The target is a lipoyl-binding domain-containing protein from Ignavibacteria, paired here with an 81-residue minibinder.

Target sequence: MNEFVVTINKKKVRVSIASENKAKIDGKEYNYSLSKLNGNSYKLSVNNKSYLITAIKNGSEEFFVTLKGQTIEIKILSAIQEKAANLIEKTKVKHSITTIKSPMPGMILKIKKKVSEEIEQGDSLLILEAMKMENDIRSPVSGKIKEIKIKEGQAVEKGTPLMIIE

Starting binder: DDEEEDPIYLLANGGEARYIEKEGNKKLIRLLRRIAERGEDELADKLFRLMYEESDDPEFKRQLARVYKRYLPEFYRRFMQ

Predicted structure:
């Protein structure tokens, strides 16, 4: 059940490791063996063909692999990481809804916007009193105020929903 | 023994696959938290459901649920019903 998405020069392939000697690549099963020779050099055998490779890890997800004198950058993601990235990408195409949450405990002193008001990223939305200071809560996005979930004078905790921006 | 610390050799013995998966899970936990903190609750909910249903790693699922409960309590209560 260990599936990965491997990216090589913009091409993505799905790889699953079934055992130490078997892997599936885009649904095709291959027999392989990998032997360390020295340092960063390895002998890779796949279906009776042998390759001399070098591989250097570059972080948790990237490798530089040299094969036949050519260096190839390979990125490896788990299947879950790839699915998460696709979901995020698909959501960016749609109009997103953002909930503004309190960054800390405090009291709502003033609400500066009203429902249906158009706002731009960075606009001041409300004033939150915390630690005897007025904190100006600004919008992280542009959009329209869909809902205001708090009232002036209301005490809030960290993470309390304050406003919904669409 | 030195061979067990080599990332490529660990992959040949299944160790690197586990390492990549483990590090990926940590990044996904951080991603879920950041999205929820930005107030993108619907996206955070969809991501949680995707990852929770796709994973068979009990520790990862516990960590996901903990973040979900803390940052999206209304969604968490409905999900656990």
């Amino acid at each position: 059940m260990n599936e990965f998405v491997v990216t090589i020069n913009k091409k993505k392939v799905r790889v699953s490791i079934a055992s130490e000697n078997k892997a599936k690549i885009d649904g095709k099963e291959y027999n392989y063996s990998l032997s360390k020779l020295n340092g960063n050099s390895y002998k890779l055998s796949v279906n009776n063909k042998s390759y001399l490779i070098t591989a250097i890890k570059n972080g948790s997800e990237e490798f530089f692999v040299t094969l036949k004198g050519q260096t190839i950058e390979i990125k490896i993601l788990s299947a879950i990481q790839e699915k998460a990235a696709n979901l995020i990408e698909k959501t960016k195409v749609k109009h997103s809804i953002t909930t503004i949450k309190s960054p800390m405990p405090g009291m709502i002193l003033k609400i500066k916007k009203k429902v249906s008001e158009e706002i731009e990223q960075g606009d001041s939305l409300l004033i939150l009193e915390a630690m005897k200071m007025e904190n100006d809560i600004r919008s992280p996005v542009s959009g329209k105020i869909k809902e205001i979930k708090i009232k002036e004078g209301q005490a809030v905790e960290k993470g309390t929903p304050l406003m919904i921006i669409e | 023994d030195d061979e067990e610390e080599d990332p490529i050799y660990l992959l040949a013995n299944g160790g690197e696959a586990r390492y990549i998966e483990k590090e990926g899970n940590k990044k996904l936990i951080r991603l879920l938290r950041r999205i929820a903190e930005r107030g993108e609750d619907e996206l955070a909910d969809k991501l949680f459901r995707l990852m929770y249903e796709e994973s068979d790693d009990p520790e990862f699922k516990r960590q996901l649920a903990r973040v979900y409960k803390r940052y999206l309590p209304e969604f968490y209560r409905r999900f656990m019903q």

The target's site spans strands bearing Phe4, Leu34, Phe63 and Ile76, a helix running through Ile80 and Ile88, and a strand bearing Thr99 and Lys101. Every structure and binding effect described here is a computational prediction, with nothing measured.

Each trial makes several changes to the binder and is compared with the reference, the best design so far, initially the starting binder.

## Trial 1

Does the Leu28Arg, Arg38Ala, Leu43Ile variant bind better or worse than the reference?

Prediction: Far worse; computed binding drops sharply.

In the reference, Leu28 in helix 1 rests against target Ile80 and Gln81, Leu43 in helix 2 meets target Ile88 and Thr91, and Arg38 only grazes the target. The variant cannot be placed reliably, so its contacts are unknown. Putting a charge beside target Ile80 may be costly.

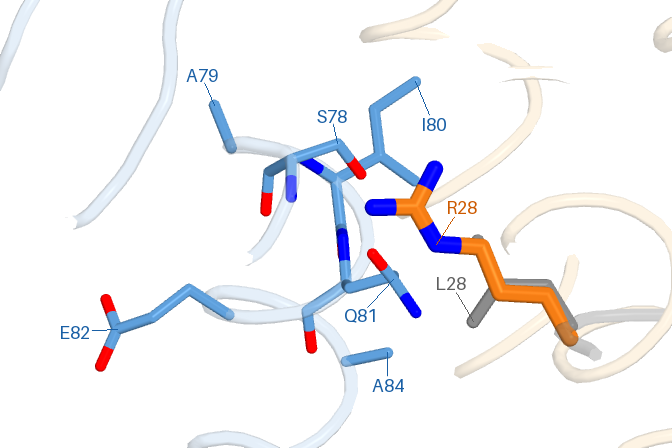
Leu28Arg near target Ile80 and Gln81, overlaid on the earlier pose, with the old side chain gray, the new one orange and target residues blue. Each close-up shows one of several predicted models, with close polar atoms joined by dashes; the description keeps to bonds found in a majority of the models.

## Trial 2

How do Ile20Met, Leu28Val and Leu43Ile affect recognition of the target?

Prediction: Modelled recognition suffers badly.

Ile20, in helix 1, lies against target Phe4 and Ile76. All three replacements stay hydrophobic, yet no dependable pose emerges. Shape may matter, since valine and isoleucine branch closer to the backbone than leucine and suit helices less well.

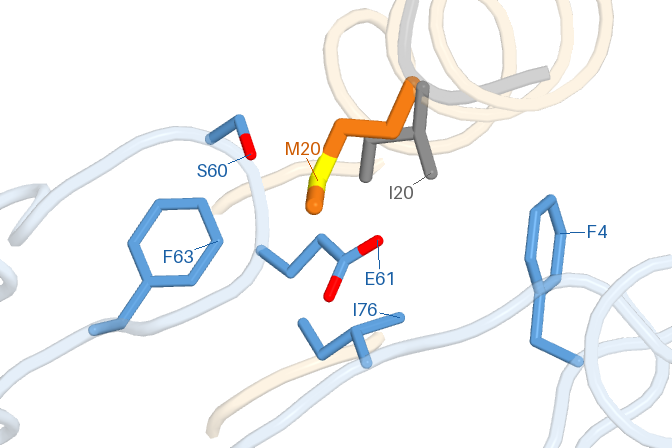
Ile20Met near target Phe4, Phe63 and Ile76.

## Trial 3

With Leu43Arg, Glu54Tyr and Ser55Asp, would the binder lose grip?

Prediction: Yes, its grip is expected to loosen greatly.

Glu54, in helix 2, touches target Ile80 and forms a salt bridge with target Lys83; loop residue Ser55 barely reaches the target. The variant's pose is unresolved, but tyrosine cannot keep that charge pair, and arginine seems a poor neighbour for target Ile88.

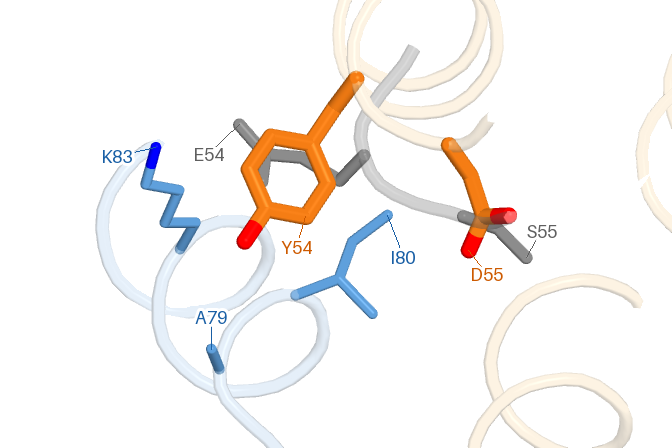
Glu54Tyr and Ser55Asp near target Ile80 and Lys83.

## Trial 4

Are Lys27Ile, Lys46Leu and Glu54Arg together deleterious to binding?

Prediction: Yes, they are predicted to be strongly deleterious.

Lys27, in helix 1, hydrogen-bonds to target Ser60 and pairs with target Glu61, while Lys46 in helix 2 brushes target Leu87. Again there is no trustworthy pose. Isoleucine cannot make those polar bonds, and Arg54 might repel target Lys83.

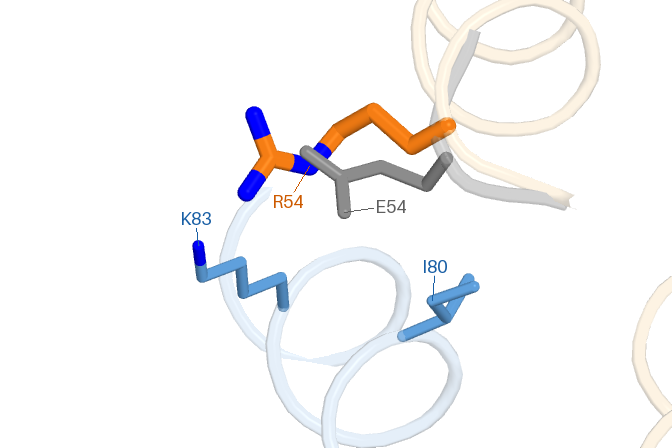
Glu54Arg near target Ile80 and Lys83.

## Trial 5

True or false: relative to the reference, Leu11Met, Ile35Thr and Glu40Arg would favor binding.

Prediction: True, in the model.

Loop position 11 makes no lasting contact with either side chain. Thr35, in helix 1, gives up isoleucine's contact with target Ile88, and Arg40, in a loop, skims the target much as glutamate does. The binder shifts, and its Glu23 leaves target Ser60. These contacts do not explain the gain. All three changes enter the reference.

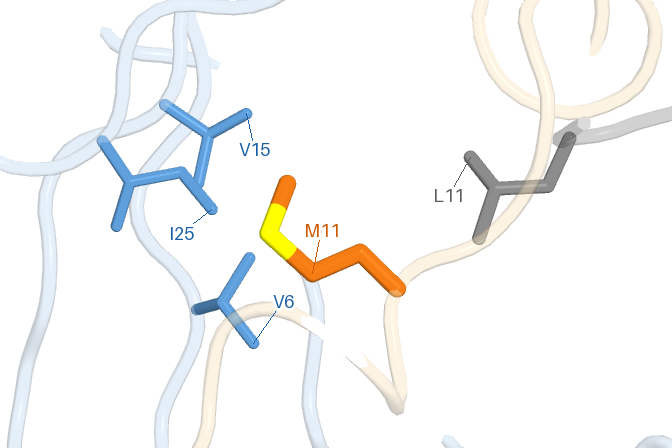
Leu11Met near target Val6, Val15 and Ile25, with the old binder overlaid on the new pose.

## Trial 6

Is binding better or worse with Ala12Gly, Glu16Pro and Gly24Ala?

Prediction: Better; computed binding improves.

Loop position 12 loses a faint touch on target Ile76. In helix 1, Pro16 trades a salt bridge with target Lys57 for a glancing contact with target Leu34, while Ala24 settles against target Gln81, which glycine scarcely reaches. The pose moves, and binder Leu43 gains contact with target Ile88. Proline suits the start of a helix and alanine its middle, so a steadier helix may contribute. This variant becomes the reference.

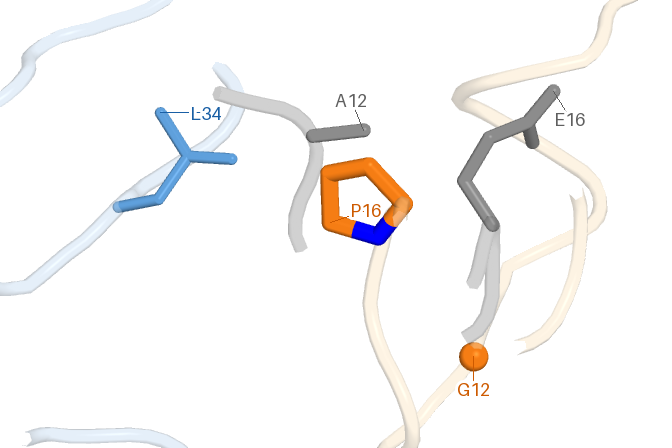
Ala12Gly and Glu16Pro with target Leu34, the old binder overlaid on the new pose.

## Trial 7

What do Met11Phe, Lys46Arg and Glu74Asp do to recognition?

Prediction: Modelled recognition looks essentially the same.

Phe11 reaches target Leu34 and Tyr42, where methionine has no stable contact. Arg46 keeps lysine's contact with target Leu87 but brings its positive charge near target Lys94. Asp74, in helix 4, loses a marginal touch. Gains and costs may cancel, and the reference stays.

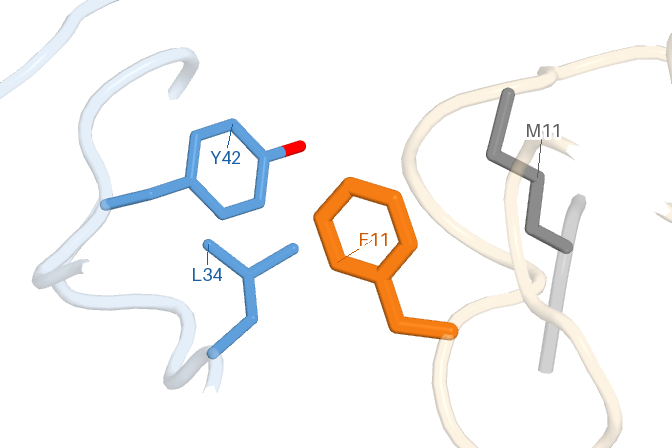
Met11Phe near target Leu34 and Tyr42, with the old binder overlaid on the new pose.

## Trial 8

Would Asn13Pro, Ile20Leu and Lys27Ser weaken the binder's grip?

Prediction: No, its grip is expected to tighten.

Loop position 13 still grazes target Glu20. Leu20 covers target Phe4, Phe63 and Ile76, as isoleucine does. Ser27 replaces lysine's bonds to target Ser60 and Glu61 with a hydrogen bond to Glu61. In the binder's opening loop, Ile8 gains target Ile56, and Leu10 gains target Leu34 and Tyr42. A better-seated loop may explain the improvement, though no single change can be credited. All three are carried forward.

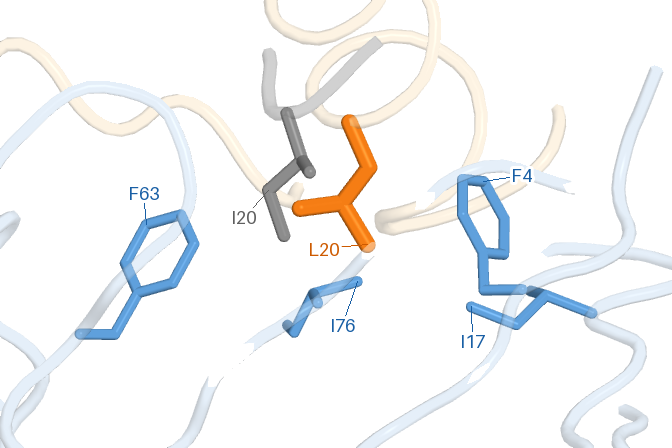
Ile20Leu among target Phe4, Ile17, Phe63 and Ile76.

## Trial 9

Do Glu23Leu, Lys46Arg and Phe75Tyr harm binding?

Prediction: No, the set is predicted to be neutral.

Glu23, in helix 1, now forms a salt bridge with target Lys57. Leucine lies against that lysine instead, perhaps compensating for the lost charge pair. Arg46 again touches target Leu87 and nears target Lys94, while position 75 in helix 4 makes no lasting contact. The reference is kept.

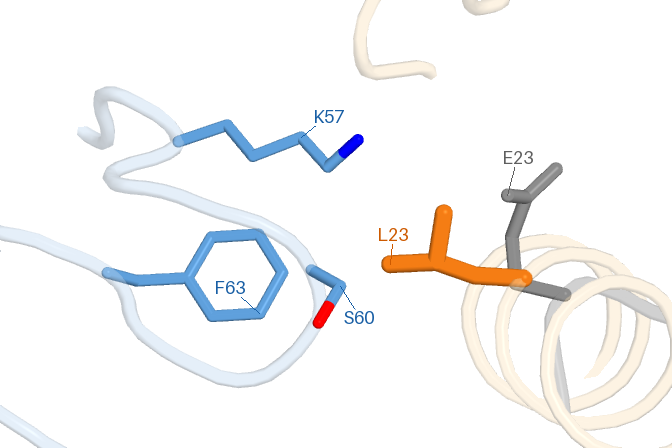
Glu23Leu near target Lys57, Ser60 and Phe63.

## Trial 10

True or false: Pro7Gln, Lys22Arg and Lys46Arg would favor binding.

Prediction: False; computed binding is about the same.

Gln7, in the opening loop, adds only a light touch on target Lys36. Position 22 in helix 1 stays clear of the target, and Arg46 retains target Leu87. Binder Pro16 loses target Ile17, but most of the interface persists. The reference stands.

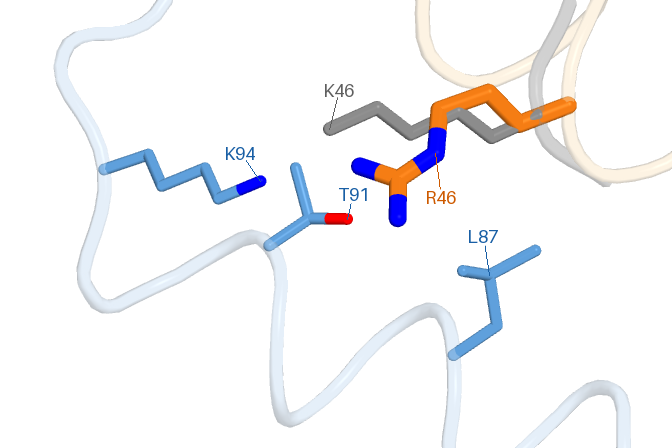
Lys46Arg near target Leu87, Thr91 and Lys94.

## Trial 11

Does the Ile8Phe, Ser27Lys, Ser55Phe variant bind better or worse?

Prediction: Worse; modelled binding drops.

Ile8 nestles against target Ala55, Ile56, Lys57 and Phe63. Phenylalanine leaves that patch for target Lys36, perhaps because its ring fits poorly. Lys27 bonds to the backbone of target Ser60 instead of Glu61, Phe55 gains target Ile80, and binder Tyr19 exchanges target Phe63 for a hydrogen bond to Lys57. These additions apparently cannot offset the losses, which include binder Leu10's contact with target Leu34.

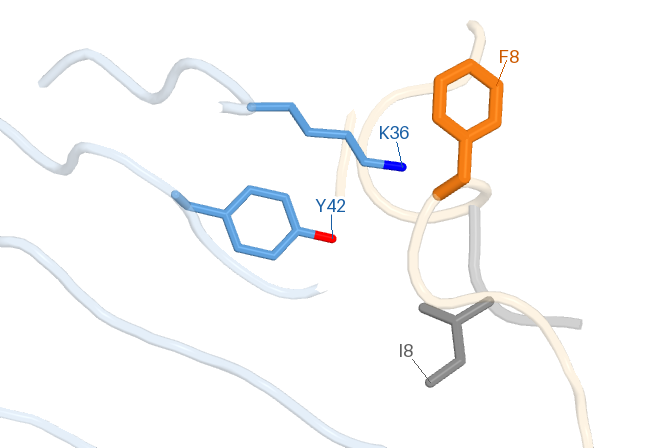
Ile8Phe near target Lys36 and Tyr42, with the old binder overlaid on the new pose.

## Trial 12

How does recognition respond to Ala17Phe, Gly39Ala and Leu50Phe?

Prediction: Computed recognition suffers greatly.

Phe17, in helix 1, meets the same target Asn2, Phe4 and Ile17 as alanine, with far more bulk. Loop residue Gly39 forms a backbone hydrogen bond with target Thr99; alanine loses it, possibly because the loop needs glycine's flexibility. Phe50, in helix 2, keeps target Lys83 but loses Ala84. Binder Ile8 also leaves most of its patch, suggesting crowding.

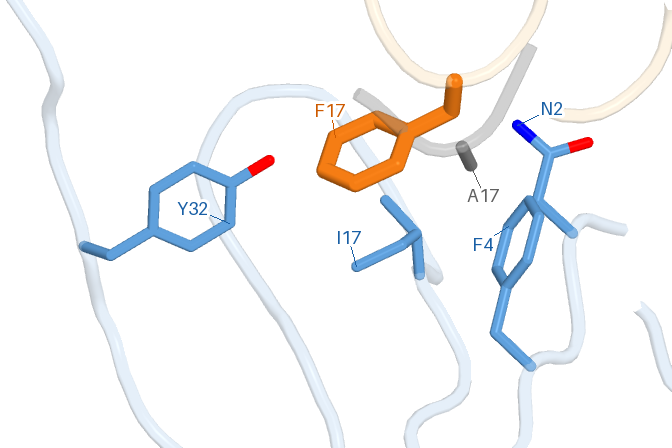
Ala17Phe near target Asn2, Phe4, Ile17 and Tyr32.

## Trial 13

If Gly12Tyr, Leu20Ile and Arg40Asp were made, would the grip slacken?

Prediction: Yes, it is expected to slacken considerably.

Tyr12 moves onto target Phe63, whereas glycine only skirts target Glu20. Ile20 keeps target Phe4 but loses Phe63 and Ile76, and position 40 remains peripheral. The pose shifts, stripping contacts from binder Ile8 and Leu10. Because Ile20 reaches those target residues in an earlier reference, the intruding tyrosine is a plausible cause.

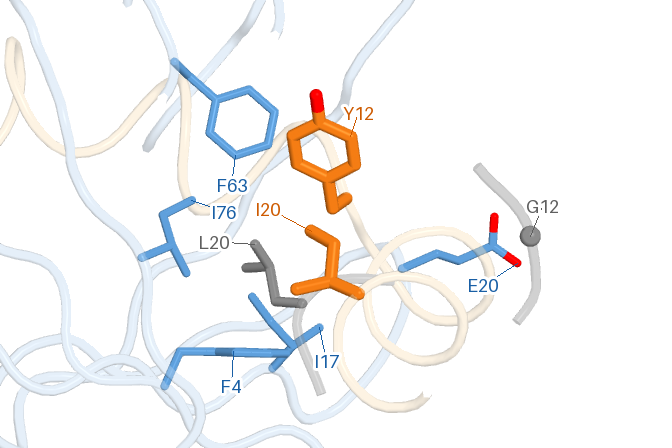
Leu20Ile and Gly12Tyr near target Phe4, Phe63 and Ile76.

## Trial 14

Is the combination of Leu10Val, Ala17Val and Glu21Phe deleterious?

Prediction: Yes, severely so in the model.

The shorter Val10 loses leucine's hold on target Leu34 and Tyr42. Val17 keeps alanine's partners, and Phe21 in helix 1, like glutamate, hardly touches target Phe4. The opening loop finds other contacts, but binder Pro16 loses target Ile17 and binder Tyr19 loses target Phe63. As with phenylalanine, extra bulk at 17 may unseat the helix.

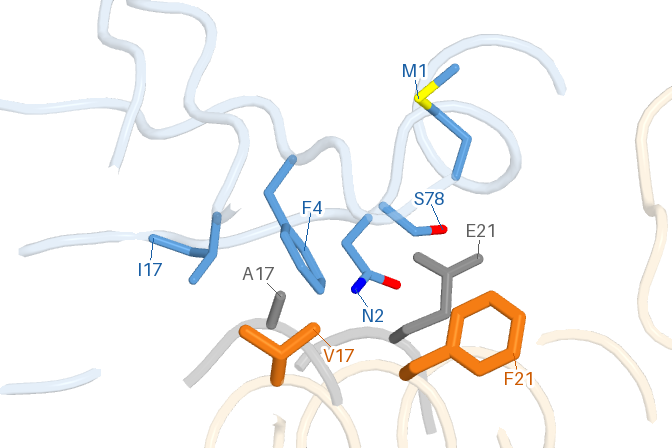
Ala17Val and Glu21Phe near target Asn2, Phe4 and Ile17.

## Trial 15

True or false: Asp6Glu, Leu10Ile and Gly14Ala would favor binding.

Prediction: False; they are predicted to disfavor it.

All three sit in the opening loop. Glu6 keeps aspartate's charge but loses its salt bridge with target Lys36. Ile10, like valine, lets go of target Leu34 and Tyr42, and Ala14 loses glycine's slight contacts. Binder Ala17 also leaves target Phe4. This loop seems to depend on exact side-chain geometry.

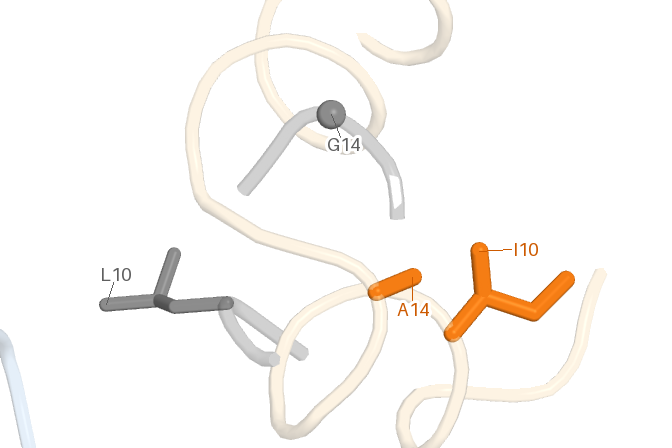
Leu10Ile and Gly14Ala, with the old binder overlaid on the new pose and no target residue close enough to draw.

## Trial 16

How does the variant with Ala24Gly, Asp41Leu and Leu47Gln compare with the reference in binding the target?

Prediction: It does much worse; computed binding falls steeply.

Gly24 gives up most of alanine's contact with target Gln81. In helix 2, Leu41 cannot make aspartate's salt bridge with target Lys101. Leu47 covers target Ala84, Leu87 and Ile88, a nonpolar face that polar glutamine only brushes. Backbone hydrogen bonds from binder Ala36 to target Lys101 and binder Gly39 to target Thr99 also disappear.

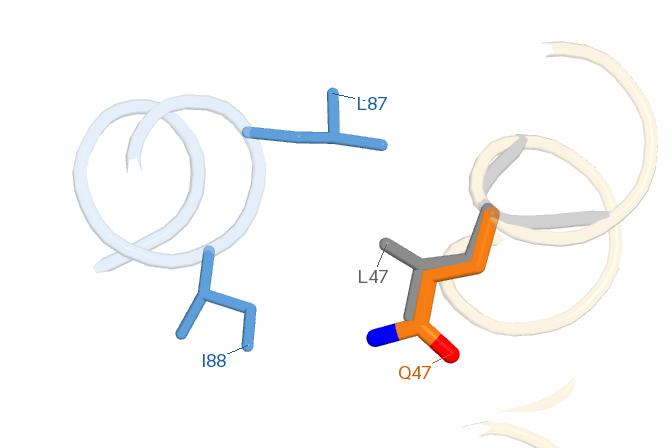
Leu47Gln near target Leu87 and Ile88, with the old binder overlaid on the new pose.

## Trial 17

What is the effect of Ile8Gln, Met11Lys and Arg40Glu on recognition?

Prediction: Modelled recognition suffers.

Gln8 abandons isoleucine's patch. Met11 lies against target Leu34 and Ser35 in this reference, whereas lysine merely grazes target Glu20. Position 40 stays marginal. Binder Tyr19 loses target Phe63, and binder Leu20 loses target Ile76. Polar side chains probably suit these hydrophobic strands poorly.

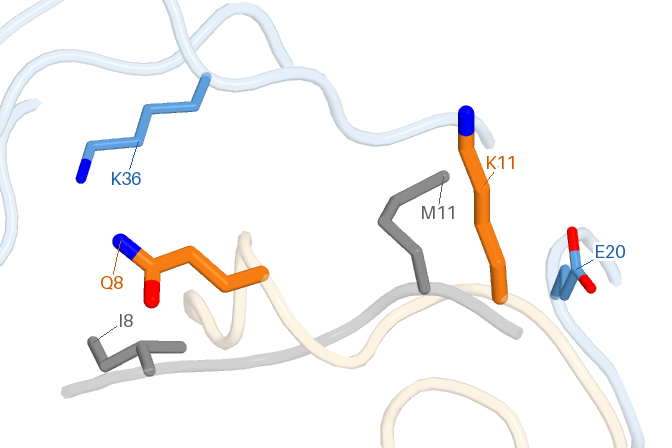
Ile8Gln and Met11Lys near target Glu20 and Lys36, with the old binder overlaid on the new pose.

## The final design

The best design is the variant from trial 8, carrying Leu11Met, Ala12Gly, Asn13Pro, Glu16Pro, Ile20Leu, Gly24Ala, Lys27Ser, Ile35Thr and Glu40Arg. It is predicted to bind far better than the starting binder, with a confidently modelled interface.

Final binder: DDEEEDPIYLMGPGGPARYLEKEANKSLIRLLRRTAERGRDELADKLFRLMYEESDDPEFKRQLARVYKRYLPEFYRRFMQ

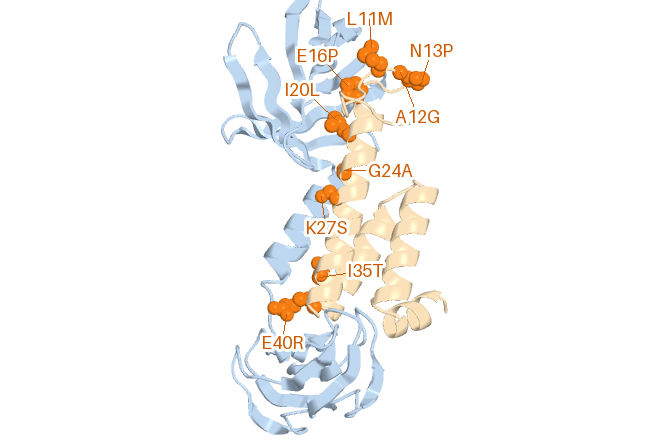
The final complex, with the target pale blue, the binder pale orange and side chains that differ from the start as orange spheres.

## What this target wants

Because changes come in groups, preferences at single positions are inferences. Against the target's strands, the predictions favor well-fitted hydrophobic side chains: binder Ile8 by target Ala55 and Phe63, Leu10 and Met11 by target Leu34, and Leu20 by target Phe4 and Ile76. Small residues suit binder positions 12 and 17. Along the target's helix, the predictions favor binder leucines at 28, 31, 43, 47 and 50, with Met51 beside target Ile80.

Around these patches, they favor acidic partners for target lysines: binder Asp6 for Lys36, Asp41 for Lys101 and Glu54 for Lys83. Binder Gly39 bonds through its backbone to target Thr99, as Ala36 and Tyr71 do to target Lys101. Binder positions 23 and 46 appear more tolerant.

The predictions argue against bulk at binder positions 12 and 17, aromatic or polar residues at 8, valine or isoleucine at 10, a polar residue at 47, and replacing Leu28, Gly39, Leu43 or those three acidic partners.